Side-chain replacements in a nanobody against a DapH/DapD/GlmU-related protein

A proline in a target loop, touched by both CDR1 and CDR2 of the starting nanobody, marks this site on a DapH/DapD/GlmU-related protein from Actinomycetes. Around it lie valine-rich strands and charged loops. All structures and changes in binding described here come from computation, and none from experiment.

Target sequence: MNFDALFLDTNTVTLGDSVQVGSRVQFVTPIHPIDDVEMRAAGWERSAPIVVGDNVWIAAGVTVCAGVTIGENSVIGSGSVVTRDIPANVLAVGTPCRPVRVLHQPEEPGNPTLGA

Starting nanobody: QVQLVETGGGLVQAGGSLRLSCAASGNTSSINQMGWYRQAPGKQRELVAAITRGGDAAYADSVQGRFTISRDNAKNAVYLQMNSLTPEDTAVYFCNARRPLRERGQRAENYWGQGTQVTVSS

In silico complex, binder last:
């Protein structure tokens, strides 16, 4: 007998390589119904995965909400609340967290030399 | 596979404007970011502007306030409005689309157009 038939897919927090996570960072994957009071009172719950790209720095006290993707190399400023996707290669800050500027980028990954 | 086609490049005098367009086709459903890079002769390719599917945009410091990126999700297209152009903006501009890392052990995927030349004369 399965009493948890209302729970959604398994949630994951996927971190790429070389991710740095500050103290008190929270990854929040559960979602409760906002607009359906009866479902919320009955304890219905959904969830959505979080994805963090390679070389991301998430500073202290950041909250990352369900379903967010943070692109590689980005920096999330202390205390931010990330409610939407963040592009790769940016500094993003705030509550709600928004991109502020493009970061100085490393050289292109692999300098393949294909025929001229 | 995702194919990107840029249009709108050309020759323009300093102080002028151009609008670049990029249309994406193919398997675009999981693309979550599009953007514009540029590469001047002898330099590395640099990110100019990026925009998420949700419309959040970021710009390089050198173009902030002069360039505006926008997208039309229904058309899978991205645009770059370039105002107040200077000779330092001369480069080949490349459309980029990104598919995020979806599973541990998979990398984010980048797709590139062939590029469109922008030349700003003094």

Numbering is sequential along each chain and follows no antibody scheme. Replacements are always in the binder. Each candidate is built on and compared with the reference, the best design so far, initially the starting nanobody.

The first candidate is Q33R/A58V. Q33 in CDR1 rests on target P87 and hydrogen-bonds to the target A88 backbone, while A58 in CDR2 touches target V90. The pair is predicted to weaken binding sharply. No reliable pose emerges, though arginine may be unable to reproduce the glutamine's hydrogen bond.

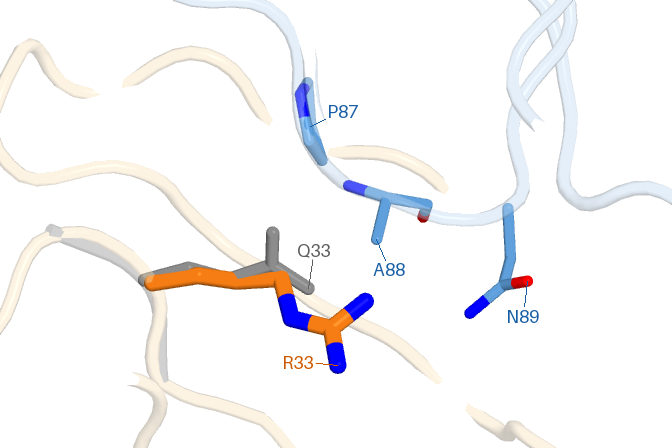
Q33R, laid onto the reference pose near target P87, A88 and N89, with the old side chain gray, the new one orange and target residues blue. Dashes in these pictures mark polar contacts in a single prediction; the text follows the consensus of the predictions, so the two can differ.

A58E/L101H changes the alanine against target V90 and the CDR3 leucine against target T14 and V51. A large loss of binding is predicted. The binder's placement is uncertain, but both replacements bring polar groups to largely nonpolar contacts, which may be costly.

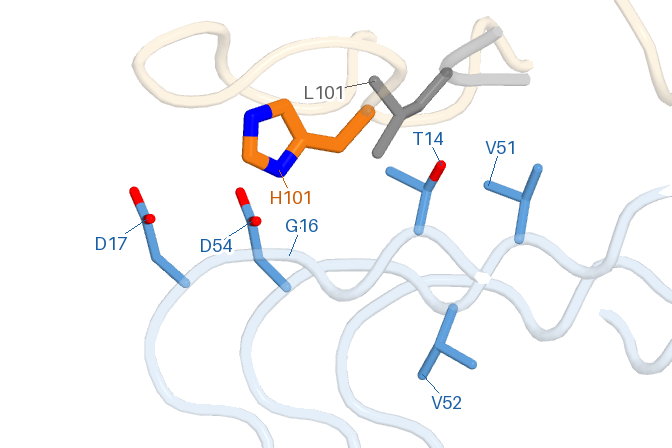
L101H near target T14, G16 and V51.

Y59S/P100L replaces a CDR2 tyrosine whose backbone hydrogen-bonds to that of target V102, and a CDR3 proline lying on target T69. This is predicted to weaken binding. S59 keeps the backbone bond, and L100 reaches target V51 and G53 as well as T69. The pose moves, however, and binder L101 loses target V51 as binder R102 gains it, so the leucine may merely rearrange the packing.

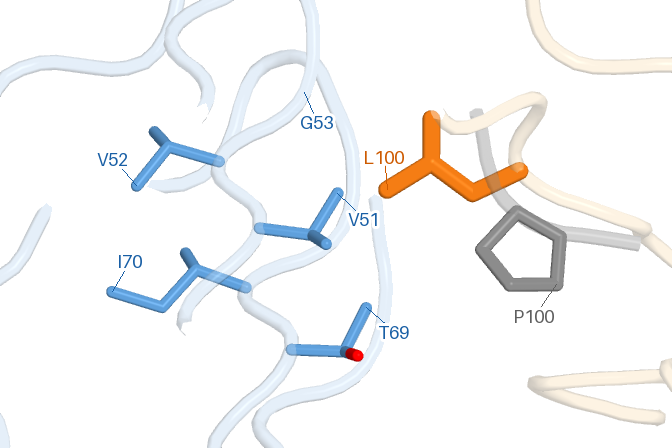
P100L near target V51, G53 and T69.

In P100S/L101G, the residues covering target T69, T14 and V51 are both replaced. Predicted binding weakens, and no dependable pose is found. Lost nonpolar surface and a more flexible CDR3 are both plausible causes.

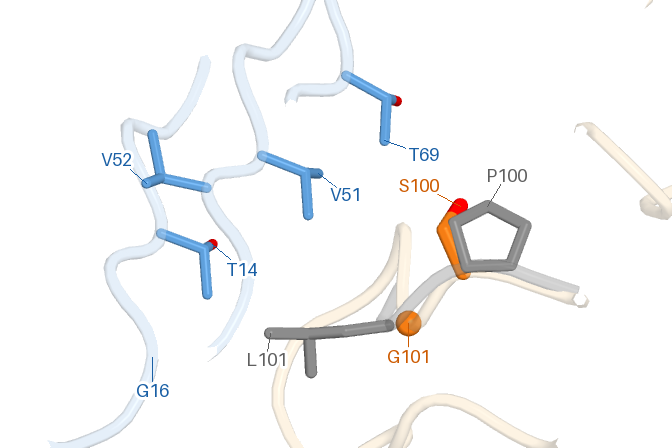
P100S and L101G near target T14, V51 and T69.

T52L/A58L puts leucines in CDR2, where T52 touches target D85 and P87 and A58 touches target V90. The computed result is much weaker binding. With no settled pose to inspect, crowding from the added bulk is only a possibility.

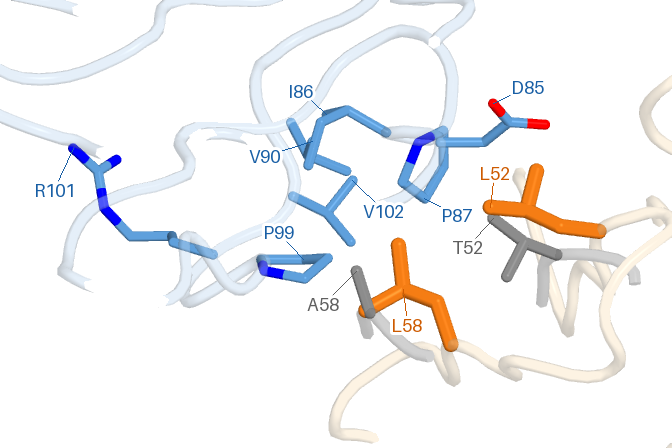
T52L and A58L near target D85, P87 and V90.

T52S/D56R trims the threonine on target D85 and P87 and reverses the charge of D56, which forms salt bridges with target R84 and R98 and touches target P99. The combination is predicted to weaken binding greatly. The pose is unresolved, but an arginine facing target arginines would probably be repelled.

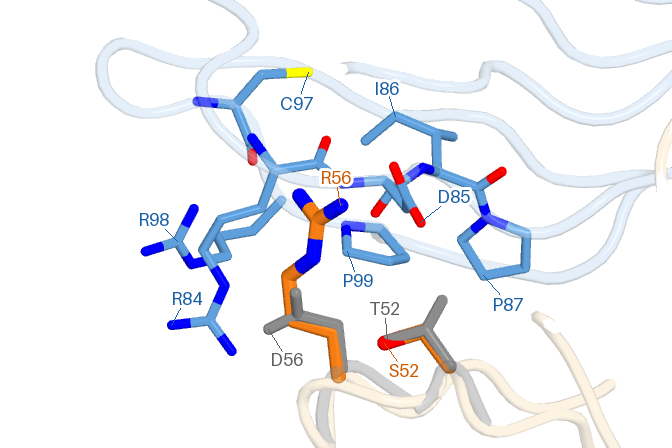
T52S and D56R, laid onto the reference pose near target R84, D85, P87 and R98.

T52E/A58Y again changes the CDR2 residues on target D85, P87 and V90. Binding is predicted to weaken steeply, and the model cannot place the binder with confidence. Glutamate may be repelled by target D85, and tyrosine may fit poorly where alanine sat.

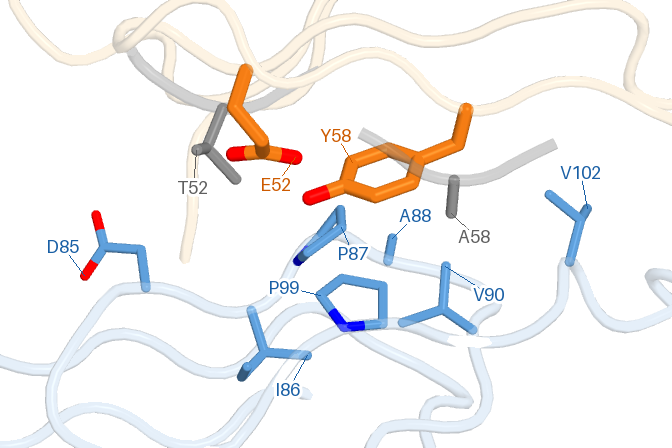
T52E and A58Y near target D85, P87 and V90.

Q33G/D56Y replaces the glutamine bonded to target A88 and the aspartate paired with target R84 and R98. Here the prediction is far weaker binding, with no trustworthy pose. Glycine has no side chain to donate a hydrogen bond and tyrosine has no charge, so either could be responsible.

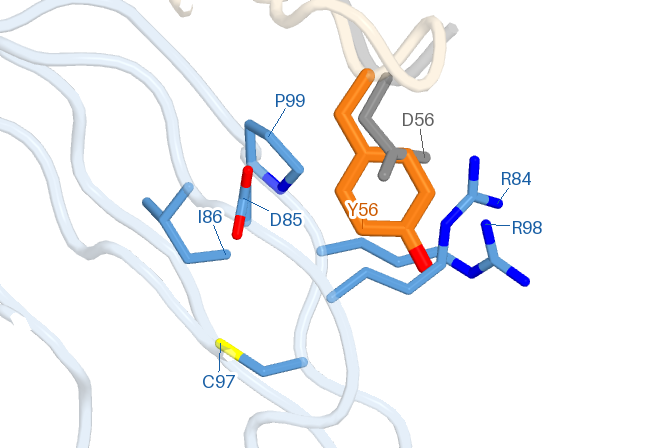
D56Y near target R84, R98 and P99.

A57G/R98S changes a CDR2 alanine that grazes target P99, along with binder R98 in CDR3, which forms a salt bridge with target E72 and lies on target A88. The candidate is predicted to weaken binding. Its pose is uncertain; losing the salt bridge is a likely factor, although glycine may also loosen CDR2.

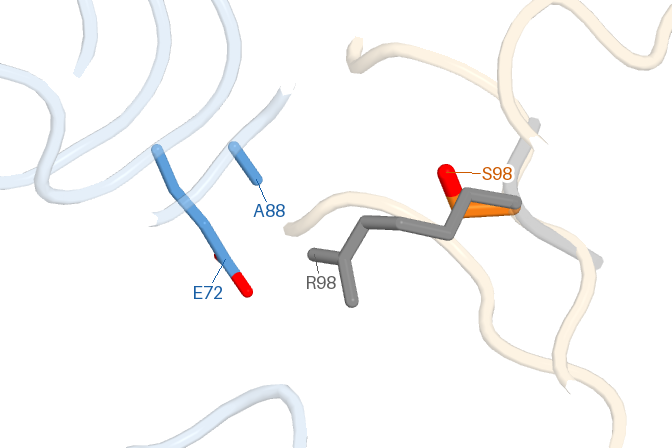
R98S near target E72 and A88.

Q33F/P100R alters the glutamine at target P87 and A88 and the proline on target T69. Modelled binding weakens severely, and no clear pose results. Phenylalanine cannot make the glutamine's hydrogen bond, and arginine removes the proline's restraint on the loop. The reference is still the starting design.

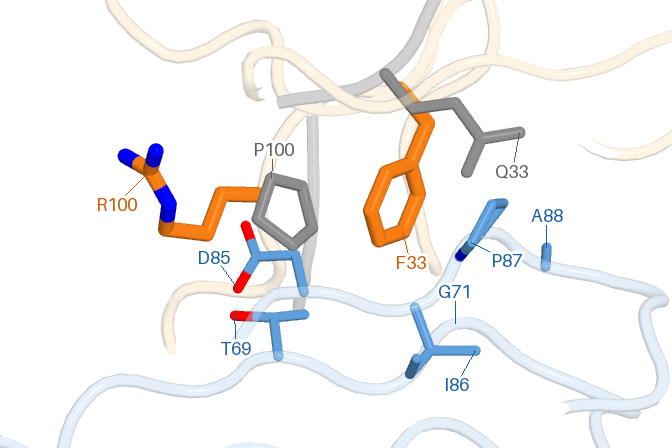
Q33F and P100R near target T69, P87 and A88.

L101M/N110Y replaces the leucine on target T14 and V51 and a CDR3 asparagine that only brushes target E72. The pair is predicted to strengthen binding and becomes the reference. M101 reaches target G16, while Y110 lies against target E72 and hydrogen-bonds to it. Binder R104 also gains a salt bridge with target D17, and A58 a contact with target R101. Flexible methionine and the longer reach of tyrosine may both help, but their shares cannot be separated.

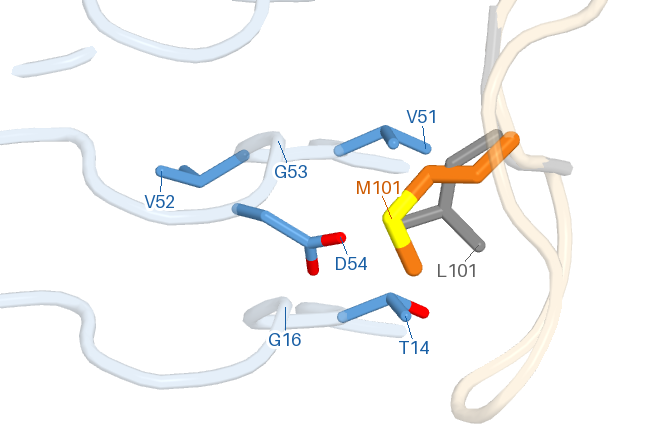
L101M near target T14, G16 and V51.

R104H/R107K changes two CDR3 arginines. R104 bonds to the target L15 backbone and pairs with target D17, whereas R107 is at the edge of contact with target D54. Stronger binding is predicted, and both replacements are carried forward. H104 keeps the backbone contact but gives up the salt bridge, and K107 pairs with both target D17 and D54. A single lysine apparently serves these acids better than the previous arrangement did.

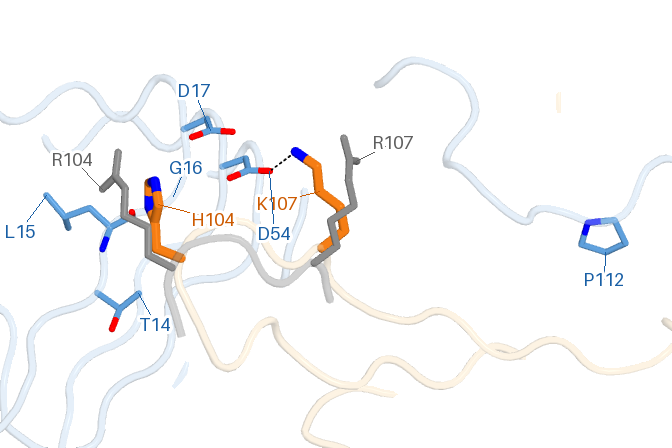
R104H and R107K near target L15, D17 and D54.

R98E/Y110L replaces both binder partners of target E72, the salt-bridging arginine and the hydrogen-bonding tyrosine. This is predicted to weaken binding. E98 sets a negative charge beside target E72, and L110 makes no lasting contact. Repulsion and the lost bonds probably outweigh a new contact between Q33 and target A88.

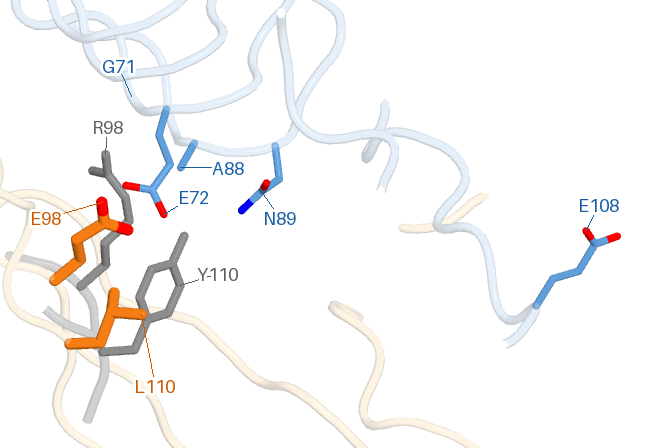
R98E and Y110L near target E72 and A88.

D56E/M101A lengthens the acid paired with target R84 and R98 and shortens the methionine on target G16 and V51. Predicted binding weakens by a wide margin. E56 retains the salt bridges, whereas A101 scarcely reaches target V51. The contacts point to lost packing at position 101, though a cost from the longer acid cannot be excluded.

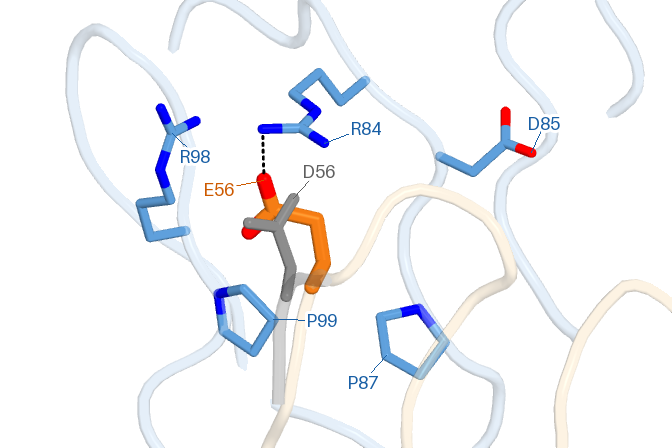
D56E near target R84, R98 and P99.

D56N/A58K neutralizes the same aspartate and replaces the alanine on target V90 and R101. The model predicts weaker binding. The salt bridges disappear and the pose shifts: N56 bonds to the target D85 backbone, and K58 lies along target P87, V90 and V102 and bonds to the target A88 backbone. Binder Y59 loses its backbone bond to target V102. A long side chain can thus fit at 58, but the new contacts seem not to repay those lost.

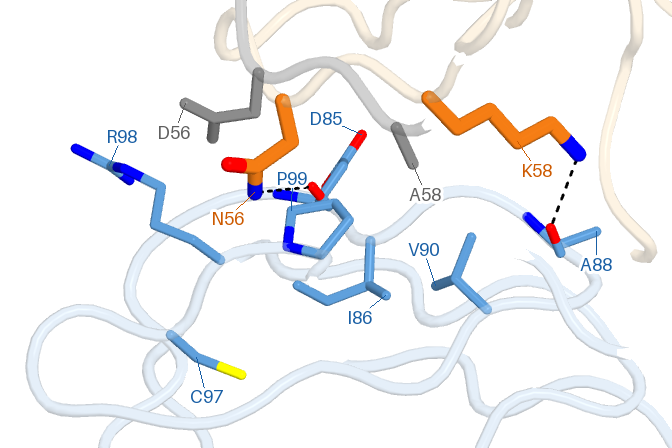
D56N and A58K near target D85, A88, V90 and R98.

R98K/P100N changes the arginine at target E72 and A88 and the proline on target T69. The replacements are predicted to weaken binding substantially. Yet K98 keeps the salt bridge and N100 still touches target T69, so the contacts do not explain the loss. Arginine's geometry or proline's rigidity may matter.

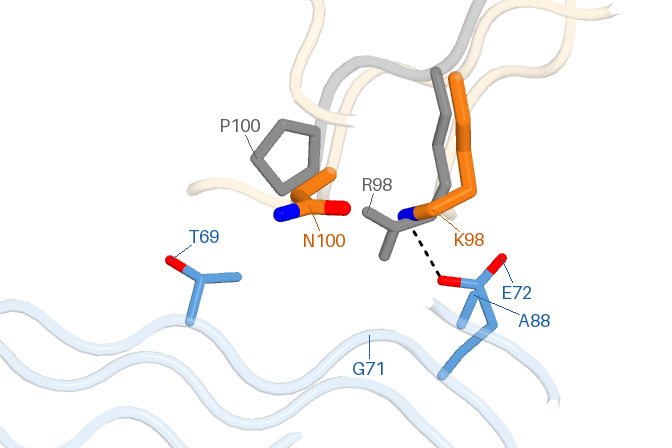
R98K and P100N near target T69, E72 and A88.

A58S/R98M replaces the alanine on target V90 and R101 and the arginine paired with target E72. Much weaker binding is expected. S58 touches target P99 instead, M98 has no stable partner, and the backbone bond from binder Y59 to target V102 is lost. Anchoring by both CDR2 and CDR3 appears to suffer.

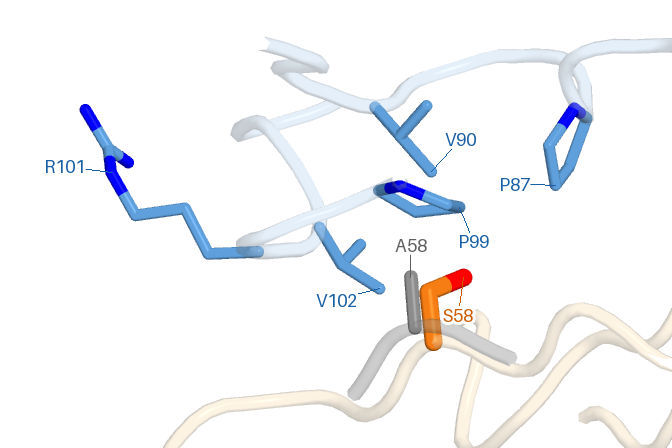
A58S near target V90, P99, R101 and V102.

N32V/T52N changes a CDR1 asparagine that skims target T69 and D85, and the threonine on target P87. The calculation predicts a large weakening of binding. V32 holds no contact, and N52 trades packing on target P87 for a hydrogen bond to the target D85 backbone. The threonine's fit may be worth more than that bond, although the contacts hardly account for so large a loss.

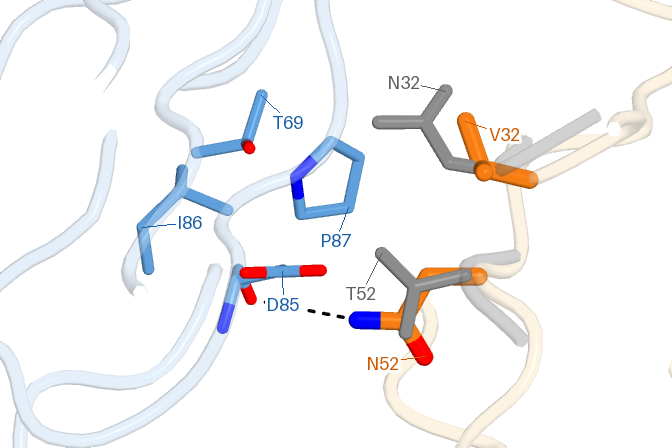
N32V and T52N near target T69, D85 and P87.

Y59A/R102T replaces the tyrosine whose backbone pairs with target V102 and a CDR3 arginine with no persistent target contact. This candidate is predicted to strengthen binding and becomes the reference. A59 keeps the backbone bond, and T102 lightly touches target T14 and V51. Binder M101 gains packing on target T14, and the backbone of binder E103 bonds to that residue, while H104 loses its bond to target L15. A58 moves from target V90 to P99. CDR3 may settle better without the unpaired arginine, but neither replacement is tested alone.

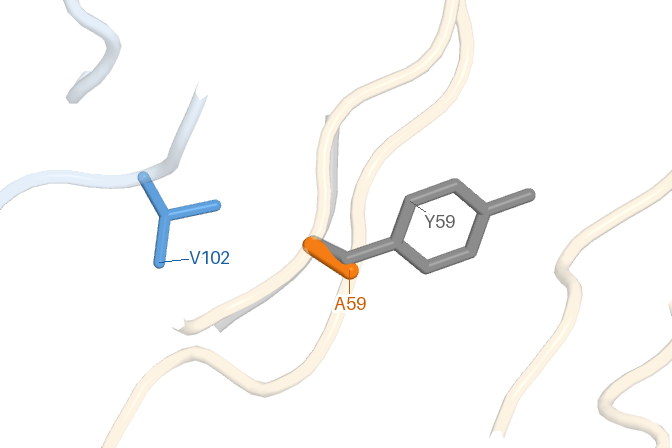
Y59A beside target V102.

The best design overall is Y59A/L101M/R102T/R104H/R107K/N110Y. It has a confidently modelled interface and is predicted to bind far more strongly than the starting nanobody.

Final nanobody: QVQLVETGGGLVQAGGSLRLSCAASGNTSSINQMGWYRQAPGKQRELVAAITRGGDAAAADSVQGRFTISRDNAKNAVYLQMNSLTPEDTAVYFCNARRPMTEHGQKAEYYWGQGTQVTVSS

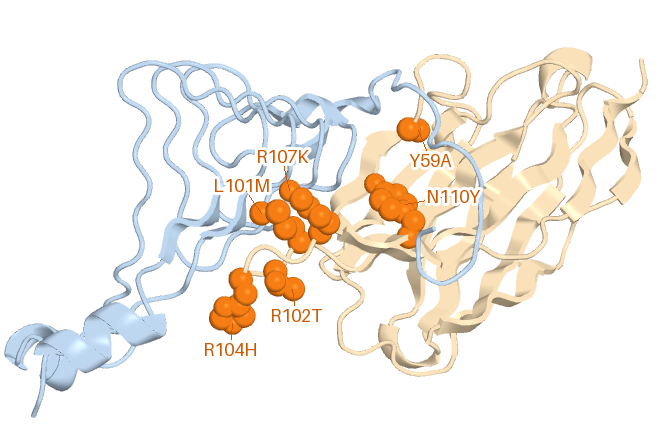
The final complex, with the target pale blue, the binder pale orange and side chains that differ from the start as orange spheres.

The predictions favor a binder that keeps Q33 and T52 around target P87 and A88, an acid at 56 facing target R84 and R98, and alanine at 58. Position 59 contacts target V102 through its backbone and does not need an aromatic side chain, while framework L47 packs on the same valine. In CDR3, they favor arginine at 98 and tyrosine at 110 for target E72, proline at 100, and a long nonpolar residue at 101 for target T14, G16, V51 and G53. Lysine at 107 suits target D17 and D54, alongside threonine at 102 and histidine at 104.

The predictions disfavor like charges facing the target's arginines or E72, a very small residue at 101, and every candidate that alters binder position 33, 52, 56, 58, 98 or 100. Because all replacements come in pairs, these preferences at individual positions remain inferences.